Biochemist: The target is a superoxide dismutase family protein from Nocardiaceae: MPPTSGEGPAEPGHEPGGNSVTAGFIDAQGRPAGTVTFVERAGFVQIRAEVHNLEPGRYGIAVHEHGVCEPDAAFRTAGALLATPGDNSASLGDLGSIEIRADNRGLLTTTTGAFTLADLRTAATGRAVIIHSGKDDPATTGDRIACAAVR

The starting design is a 92-residue minibinder: NKKMKRYFFTLEIFILFKDGAEFPYLSEQEIEASSKEEIKKKMKETMDEGFKQFKKILKIYGKRNKNKSLEEVFSKILGMSIRVWAVDLDED

Backbone model:
């Protein structure tokens, strides 16, 4: 018999050796809210976020420095937006905004040259992708409504 | 009550630099609207945001490659293409 169907939700996005990684979003109540996938191609990173169970609106989305998603702390333990050591340029982690439709779903693909997959894994805990209630750049000014831990 | 139509909006910007390096920017987003006036507005807003995001990322990329400004980055461009389209996701 192959392994049973009793396997719980797998830790997403932790596949060895790949040029990609996938992580699952949780919302402010810890409920599943979608996925985000990073794929590295030719030195650039393509990011695809597919979300559900979030209220309609347009929200900011960004990479944060610590791969920790604690809803009880309003995701504050994920820290500030991603920055490189010695370069405190704001918005290195900024991925723009995502529209959540009336059916509570949203999809965004975007591209960055601001970091690599290796940069996502240089921190011991990885990084987090956070969806913010504010949609203005640079922001961390709105509530953090969803978080995905990328490891 | 209102019928919402969904569109898959794509902005593609490709830069070829004089030294042969490439910058393949892709932005895709699903949007919805219930009228032709609403979709026109949302498409413009989505496109404007996409270009704004592209410029931010290009500026960051330029700094990482030791350029002092976007003007310096632009001086190194050999060619650029821009493609924008939307696909109706709700065919009847």
């Amino acid at each position: 018999m192959p392994p049973t169907s009793g396997e719980g939700p797998a830790e997403p996005g932790h596949e060895p050796g790949g040029n990609s990684v996938t992580a699952g979003f949780i919302d402010a109540q810890g409920r599943p809210a979608g996925t985000v996938t990073f794929v590295e191609r030719a030195g650039f990173v393509q990011i695809r976020a597919e979300v559900h169970n979030l209220e309609p609106g347009r929200y900011g989305i960004a990479v944060h420095e610590h791969g920790v998603c604690e809803p009880d702390a309003a995701f504050r333990t994920a820290g500030a937006l991603l920055a490189t050591p010695g370069d405190n340029s704001a918005s290195l982690g900024d991925l723009g905004s995502i529209e959540i439709r009336a059916d509570n779903r949203g999809l965004l693909t975007t591209t960055t040259g601001a970091f690599t997959l290796a940069d996502l894994r240089t921190a011991a805990t990885g990084r987090a992708v956070i969806i913010h209630s504010g949609k203005d750049d640079p922001a961390t000014t709105g509530d953090r409504i969803a978080c995905a831990a990328v490891r | 009550n209102k019928k919402m139509k969904r569109y898959f909006f794509t902005l593609e910007i490709f830069i070829l630099f004089k030294d042969g390096a490439e910058f393949p920017y892709l932005s895709e987003q699903e949007i919805e609207a219930s009228s032709k006036e609403e979709i026109k507005k949302k498409m413009k807003e989505t496109m404007d945001e996409g270009f704004k995001q592209f410029k931010k990322i290009l500026k960051i990329y330029g700094k990482r490659n030791k350029n002092k400004s976007l003007e310096e980055v632009f001086s190194k461009i050999l060619g650029m293409s821009i493609r924008v389209w939307a696909v109706d996701l709700d065919e009847d």

How does it sit on the target?

Structural biologist: Every structure and outcome here is computed, not measured. The binder's second strand pairs with a target strand, its Leu26, Glu28 and Glu30 making backbone hydrogen bonds to target Thr111, Thr109 and Leu107. At one end, binder Phe23, Pro24 and Tyr61 gather around target Phe44; at the other, binder Arg6, Glu30 and Glu32 meet target Arg101. The binder's first helix lies alongside, forming salt bridges with target Glu99, Arg58, Asp94 and Asp119.

Biochemist: With that as the running best, can the Q29M, E30R variant out-bind it?

Structural biologist: No, it is predicted to fall far short. Binder Gln29 originally hydrogen-bonds to the target's Glu99 backbone, and binder Glu30 forms a salt bridge with target Arg101. The variant has no reliable placement. Arginine facing arginine could be repulsive, but either mutation may contribute.

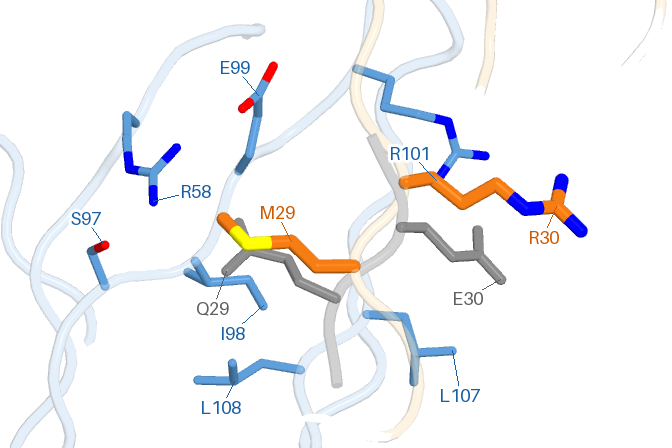
Q29M and E30R near target Glu99, Arg101 and Leu107, with old side chains gray, new ones orange and target residues blue. Here and below, any dashes link polar atoms that lie close in one sampled model; a bond that most other predictions lack is treated as absent in the text.

Biochemist: Does the Q29K, I57M variant bind more tightly than the running best?

Structural biologist: No, predicted binding is essentially unchanged. Binder Lys29 still rests against target Leu108 and trades the Glu99 hydrogen bond for bonds to target Ser97, though near the target's positive Arg58. In the helix, binder Met57 touches target Thr112, as isoleucine does. Gains and costs may cancel.

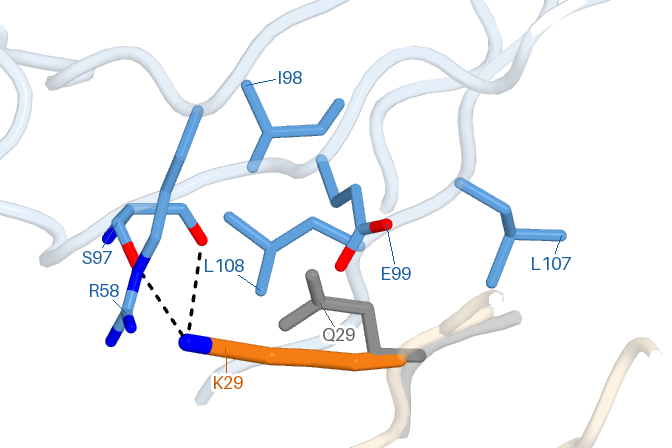
Q29K beside target Arg58, Ser97, Glu99 and Leu108.

Biochemist: Should I expect E32H to boost binding?

Structural biologist: No, expect no real change. Binder Glu32, on the second strand, touches target Arg101 and Ala102 and hydrogen-bonds to the latter's backbone. Histidine gives up the alanine but hydrogen-bonds to the arginine, apparently an even exchange.

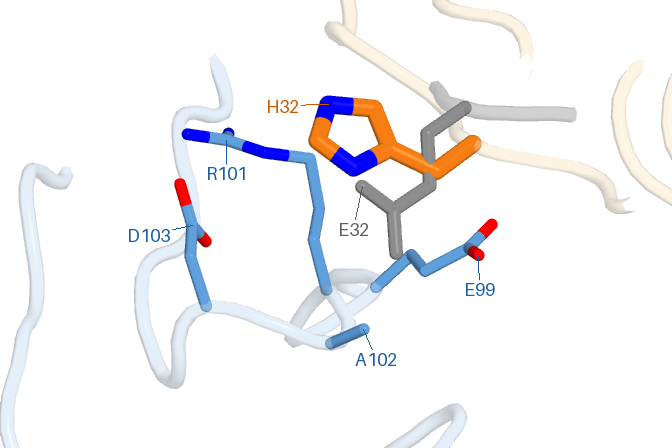
E32H beside target Arg101 and Ala102.

Biochemist: Where does the E30D, E32F variant stand relative to the running best?

Structural biologist: Far behind in the prediction, with no dependable bound arrangement. Both original glutamates lie against target Arg101. The shorter aspartate may reach it poorly, and phenylalanine's side chain cannot hydrogen-bond to target Ala102, but I cannot separate these effects.

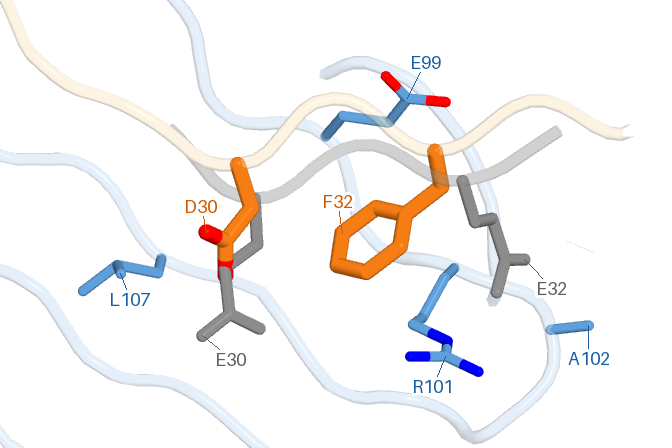
E30D and E32F near target Arg101, Ala102 and Leu107.

Biochemist: Can the R6Y, E32D variant out-bind the running best?

Structural biologist: Yes, the prediction says it can, and both mutations carry forward. On the first strand, binder Tyr6 lies against target Arg101 as arginine does, but without the like charge, which plausibly relieves repulsion. Binder Asp32 keeps the hydrogen bond to target Ala102, though it nears the target's negative Glu99. Binder Met4 now touches target Ala102, while binder Glu49 loses its bonds to target Arg58 and Ser97. Neither mutation can take sole credit.

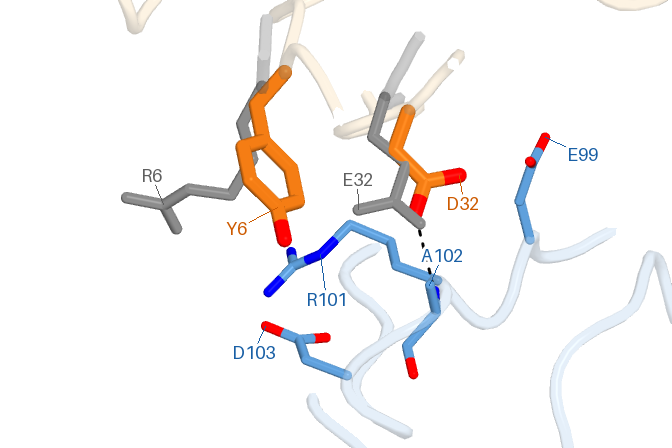
R6Y and E32D near target Glu99, Arg101 and Ala102.

Biochemist: Does adding Q29A make this new running best bind more tightly?

Structural biologist: No, modelled binding is weaker. Binder Gln29 reaches the target's Glu99 backbone and rests on target Leu108. Alanine loses both contacts and only grazes target Leu107, so it is probably too short.

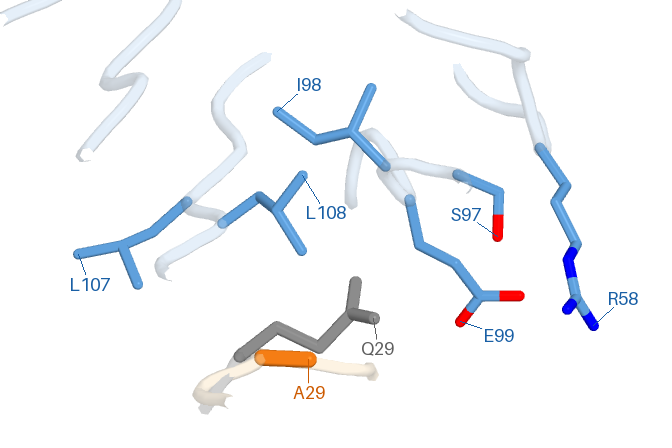
Q29A near target Glu99, Leu107 and Leu108.

Biochemist: Should I expect a boost from E28Q?

Structural biologist: No, expect about the same binding. In the running best, binder Glu28 holds target Thr109 backbone to backbone, and glutamine does likewise. That suggests the charge here is dispensable.

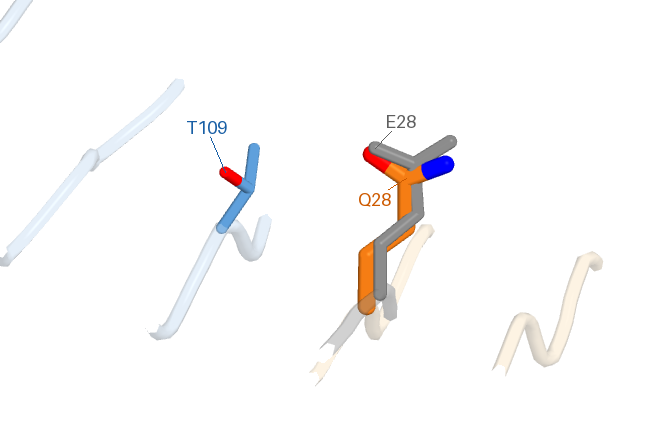
E28Q beside target Thr109.

Biochemist: Where does the E49N variant stand?

Structural biologist: Behind the running best, as computed. Binder Glu49, in the helix, only brushes target Gly96 and Ser97, and asparagine is similarly marginal against target Arg58 and Ser97. Contacts shift elsewhere, but the local ones don't explain the decline.

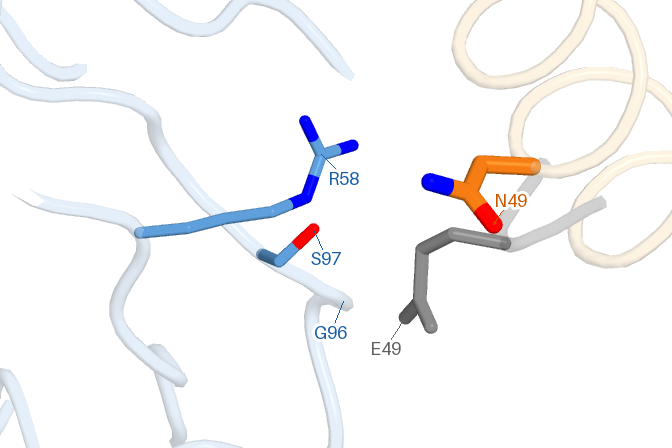
E49N near target Arg58, Gly96 and Ser97.

Biochemist: Can the Q53L variant out-bind the running best?

Structural biologist: No, it is predicted to fall short. From the helix, binder Gln53 hydrogen-bonds to the target's Asp94 backbone and touches target Leu95. Leucine cannot make that bond and settles against target Gly96. Binder Leu26 also loses hydrogen bonds to target Thr110 and Thr111, so the glutamine may help position the wider interface.

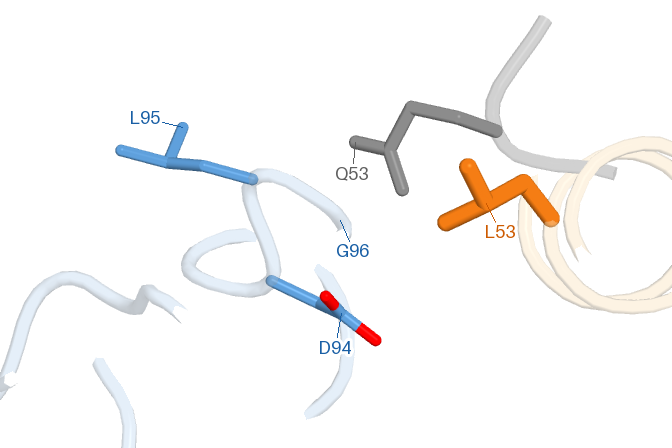
Q53L beside target Asp94, Leu95 and Gly96.

Biochemist: Does the P24M, E49H variant bind more tightly?

Structural biologist: No, predicted binding is much weaker. Binder Met24 keeps proline's contact with target Phe44 and adds a backbone hydrogen bond to target Thr111, while binder His49, like glutamate, hardly reaches the target. Binder Met4, Gln53 and Ile57 lose some packing, but the mutated residues' own contacts don't account for so large a drop.

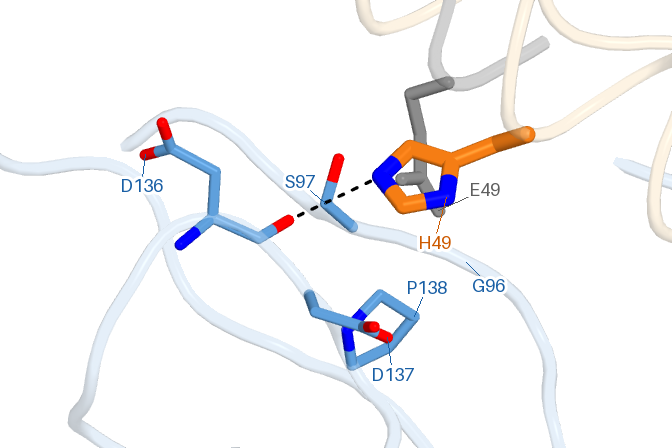
E49H near target Gly96, Ser97 and Asp137.

Biochemist: Should I expect K52L with K56E to boost binding?

Structural biologist: No, expect a steep decline, with no trustworthy docking. In the running best's helix, Lys56 forms salt bridges with target Asp94 and Asp137, while binder Lys52 just skims the latter. Putting glutamate beside those acids is the likelier problem, although the pair doesn't isolate it.

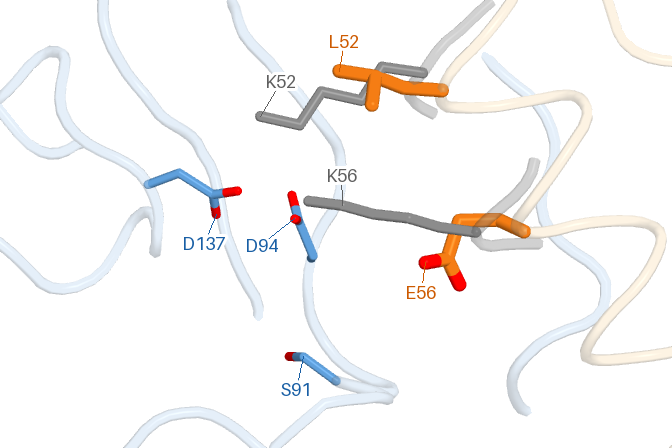
K52L and K56E, laid onto the earlier design's pose, near target Ser91, Asp94 and Asp137.

Biochemist: Where does the F23A, E49R variant stand against the running best?

Structural biologist: Behind it, by prediction. Binder Ala23 still touches target Phe44, but offers much less surface than a phenylalanine ring. Binder Arg49 replaces a marginal contact with one against target Arg58, bringing positive charges together. Either could hurt.

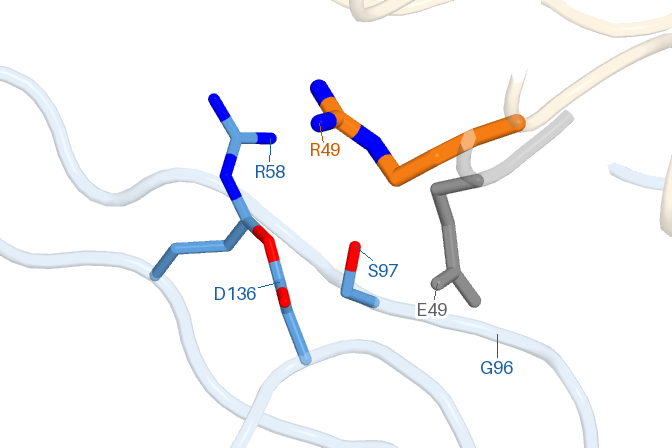
E49R near target Arg58, Gly96 and Ser97.

Biochemist: Can the Y25S, Q29S variant out-bind the running best?

Structural biologist: No, it falls far short in the prediction. Binder Ser25 gains a hydrogen bond to the target's Thr111 backbone, where tyrosine makes only glancing contact. But binder Ser29 loses glutamine's hold on target Glu99 and Leu108, and binder Phe23 leaves target Phe44. This echoes Q29A, though Y25S may add to the loss.

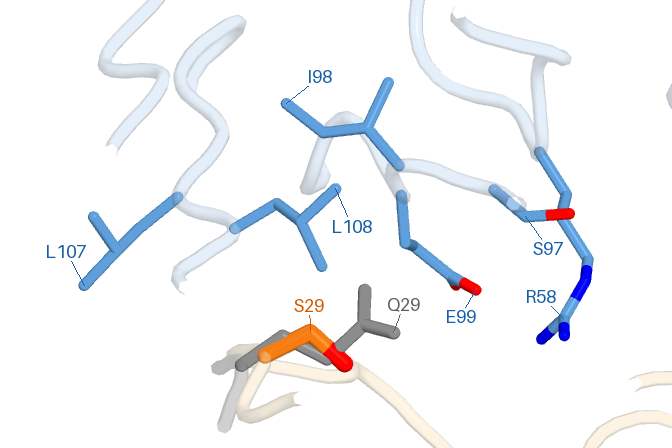
Q29S near target Glu99, Leu107 and Leu108.

Biochemist: Does the Y61W variant bind more tightly than the running best?

Structural biologist: Yes, it is predicted to, and the mutation carries forward. In the running best, helix residue Tyr61 has no consistent target contact, whereas tryptophan lies against target Phe44 and Gly113. Its larger ring probably covers this nonpolar patch better. Binder Glu49 also regains its bonds to target Arg58 and Ser97, although the same recovery brings no gain with E28Q.

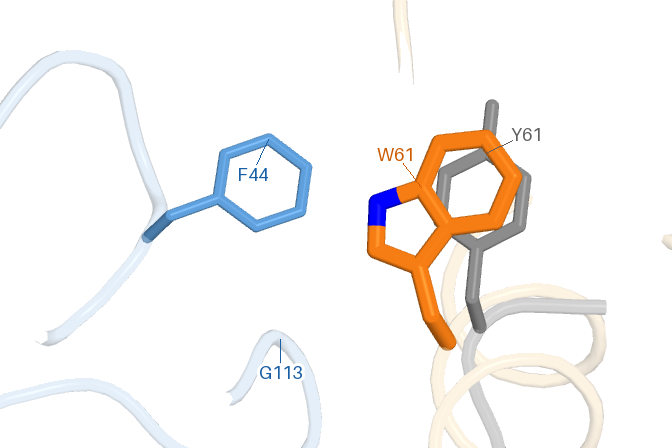
Y61W beside target Phe44 and Gly113.

Biochemist: Should I expect F23I to boost binding on that background?

Structural biologist: No, expect a large decline. Binder Ile23 keeps the contact with target Phe44 and adds target Ala42, but binder Pro24 comes off that phenylalanine and binder Leu26 loses its hydrogen bond to target Thr110. A branched side chain may seat this end of the strand less well than a flat ring.

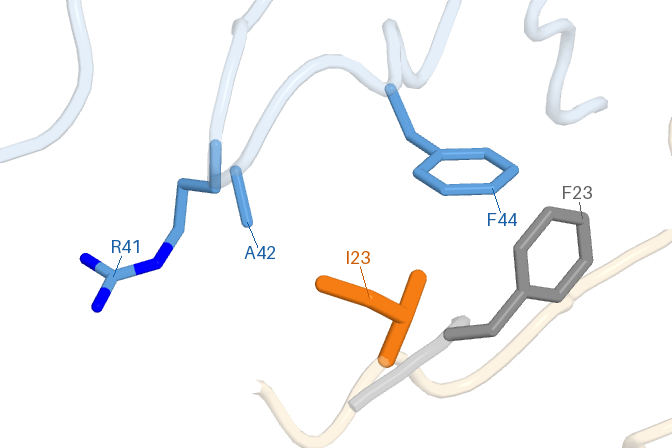
F23I, with the old binder laid onto the new pose, near target Arg41, Ala42 and Phe44.

Biochemist: Where does the I57M variant stand relative to the running best?

Structural biologist: Behind it in modelled binding. Binder Ile57 touches target Thr112 and Gly113; methionine keeps only the threonine. The same mutation ties when paired with Q29K on the starting design, so its cost may depend on neighbours such as binder Trp61, or be masked in that pair.

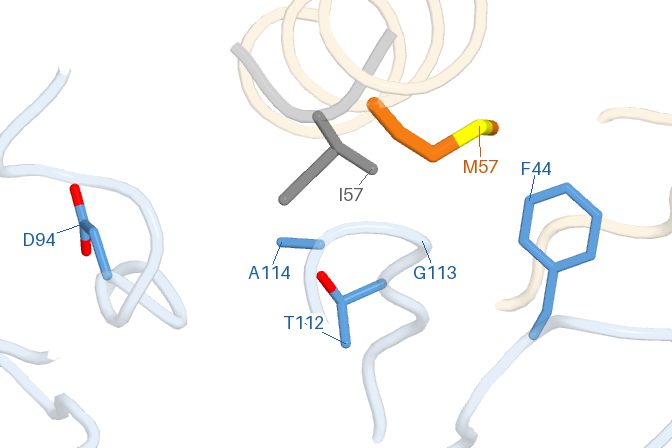
I57M near target Phe44, Thr112 and Gly113.

Biochemist: Which design is best overall?

Structural biologist: The one carrying R6Y, E32D and Y61W. It is predicted to bind far better than the start, with a confidently modelled interface: NKKMKYYFFTLEIFILFKDGAEFPYLSEQEIDASSKEEIKKKMKETMDEGFKQFKKILKIWGKRNKNKSLEEVFSKILGMSIRVWAVDLDED

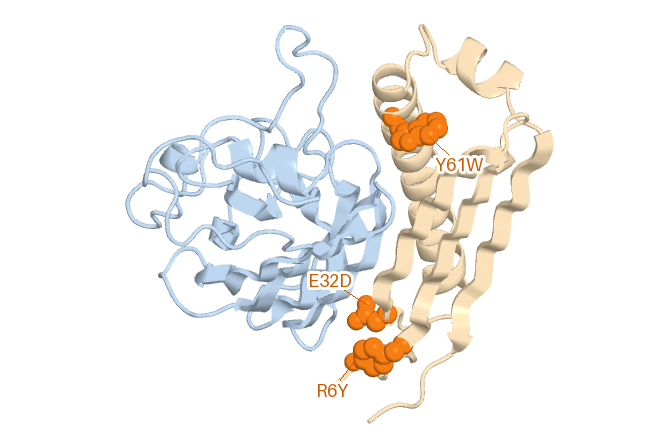
The final complex, with the target pale blue, the binder pale orange and the side chains from R6Y, E32D and Y61W as orange spheres.

Biochemist: So what does this target want from a binder?

Structural biologist: The predictions favor a strand paired with target Leu107 to Thr111 through binder positions 26, 28 and 30, with a helix alongside. Around target Phe44 they favor aromatic rings: phenylalanine at binder position 23 and tryptophan at 61, with isoleucine nearby at 57. Around target Arg101, they favor keeping binder Glu30 and taking Tyr6 and Asp32 as a pair.

Between those ends, long polar side chains seem to suit: binder Gln29 and Gln53 reach the target's backbone, Glu49 faces target Arg58, and binder Lys56 faces target Asp94. There is some latitude, since glutamine at binder position 28 and histidine at 32 each tie with glutamate.

The predictions argue against alanine at binder position 29, isoleucine at 23, asparagine at 49 and leucine at 53. They also disfavor reversing the charges at binder positions 30, 49 and 56, although that evidence comes entirely from paired mutations.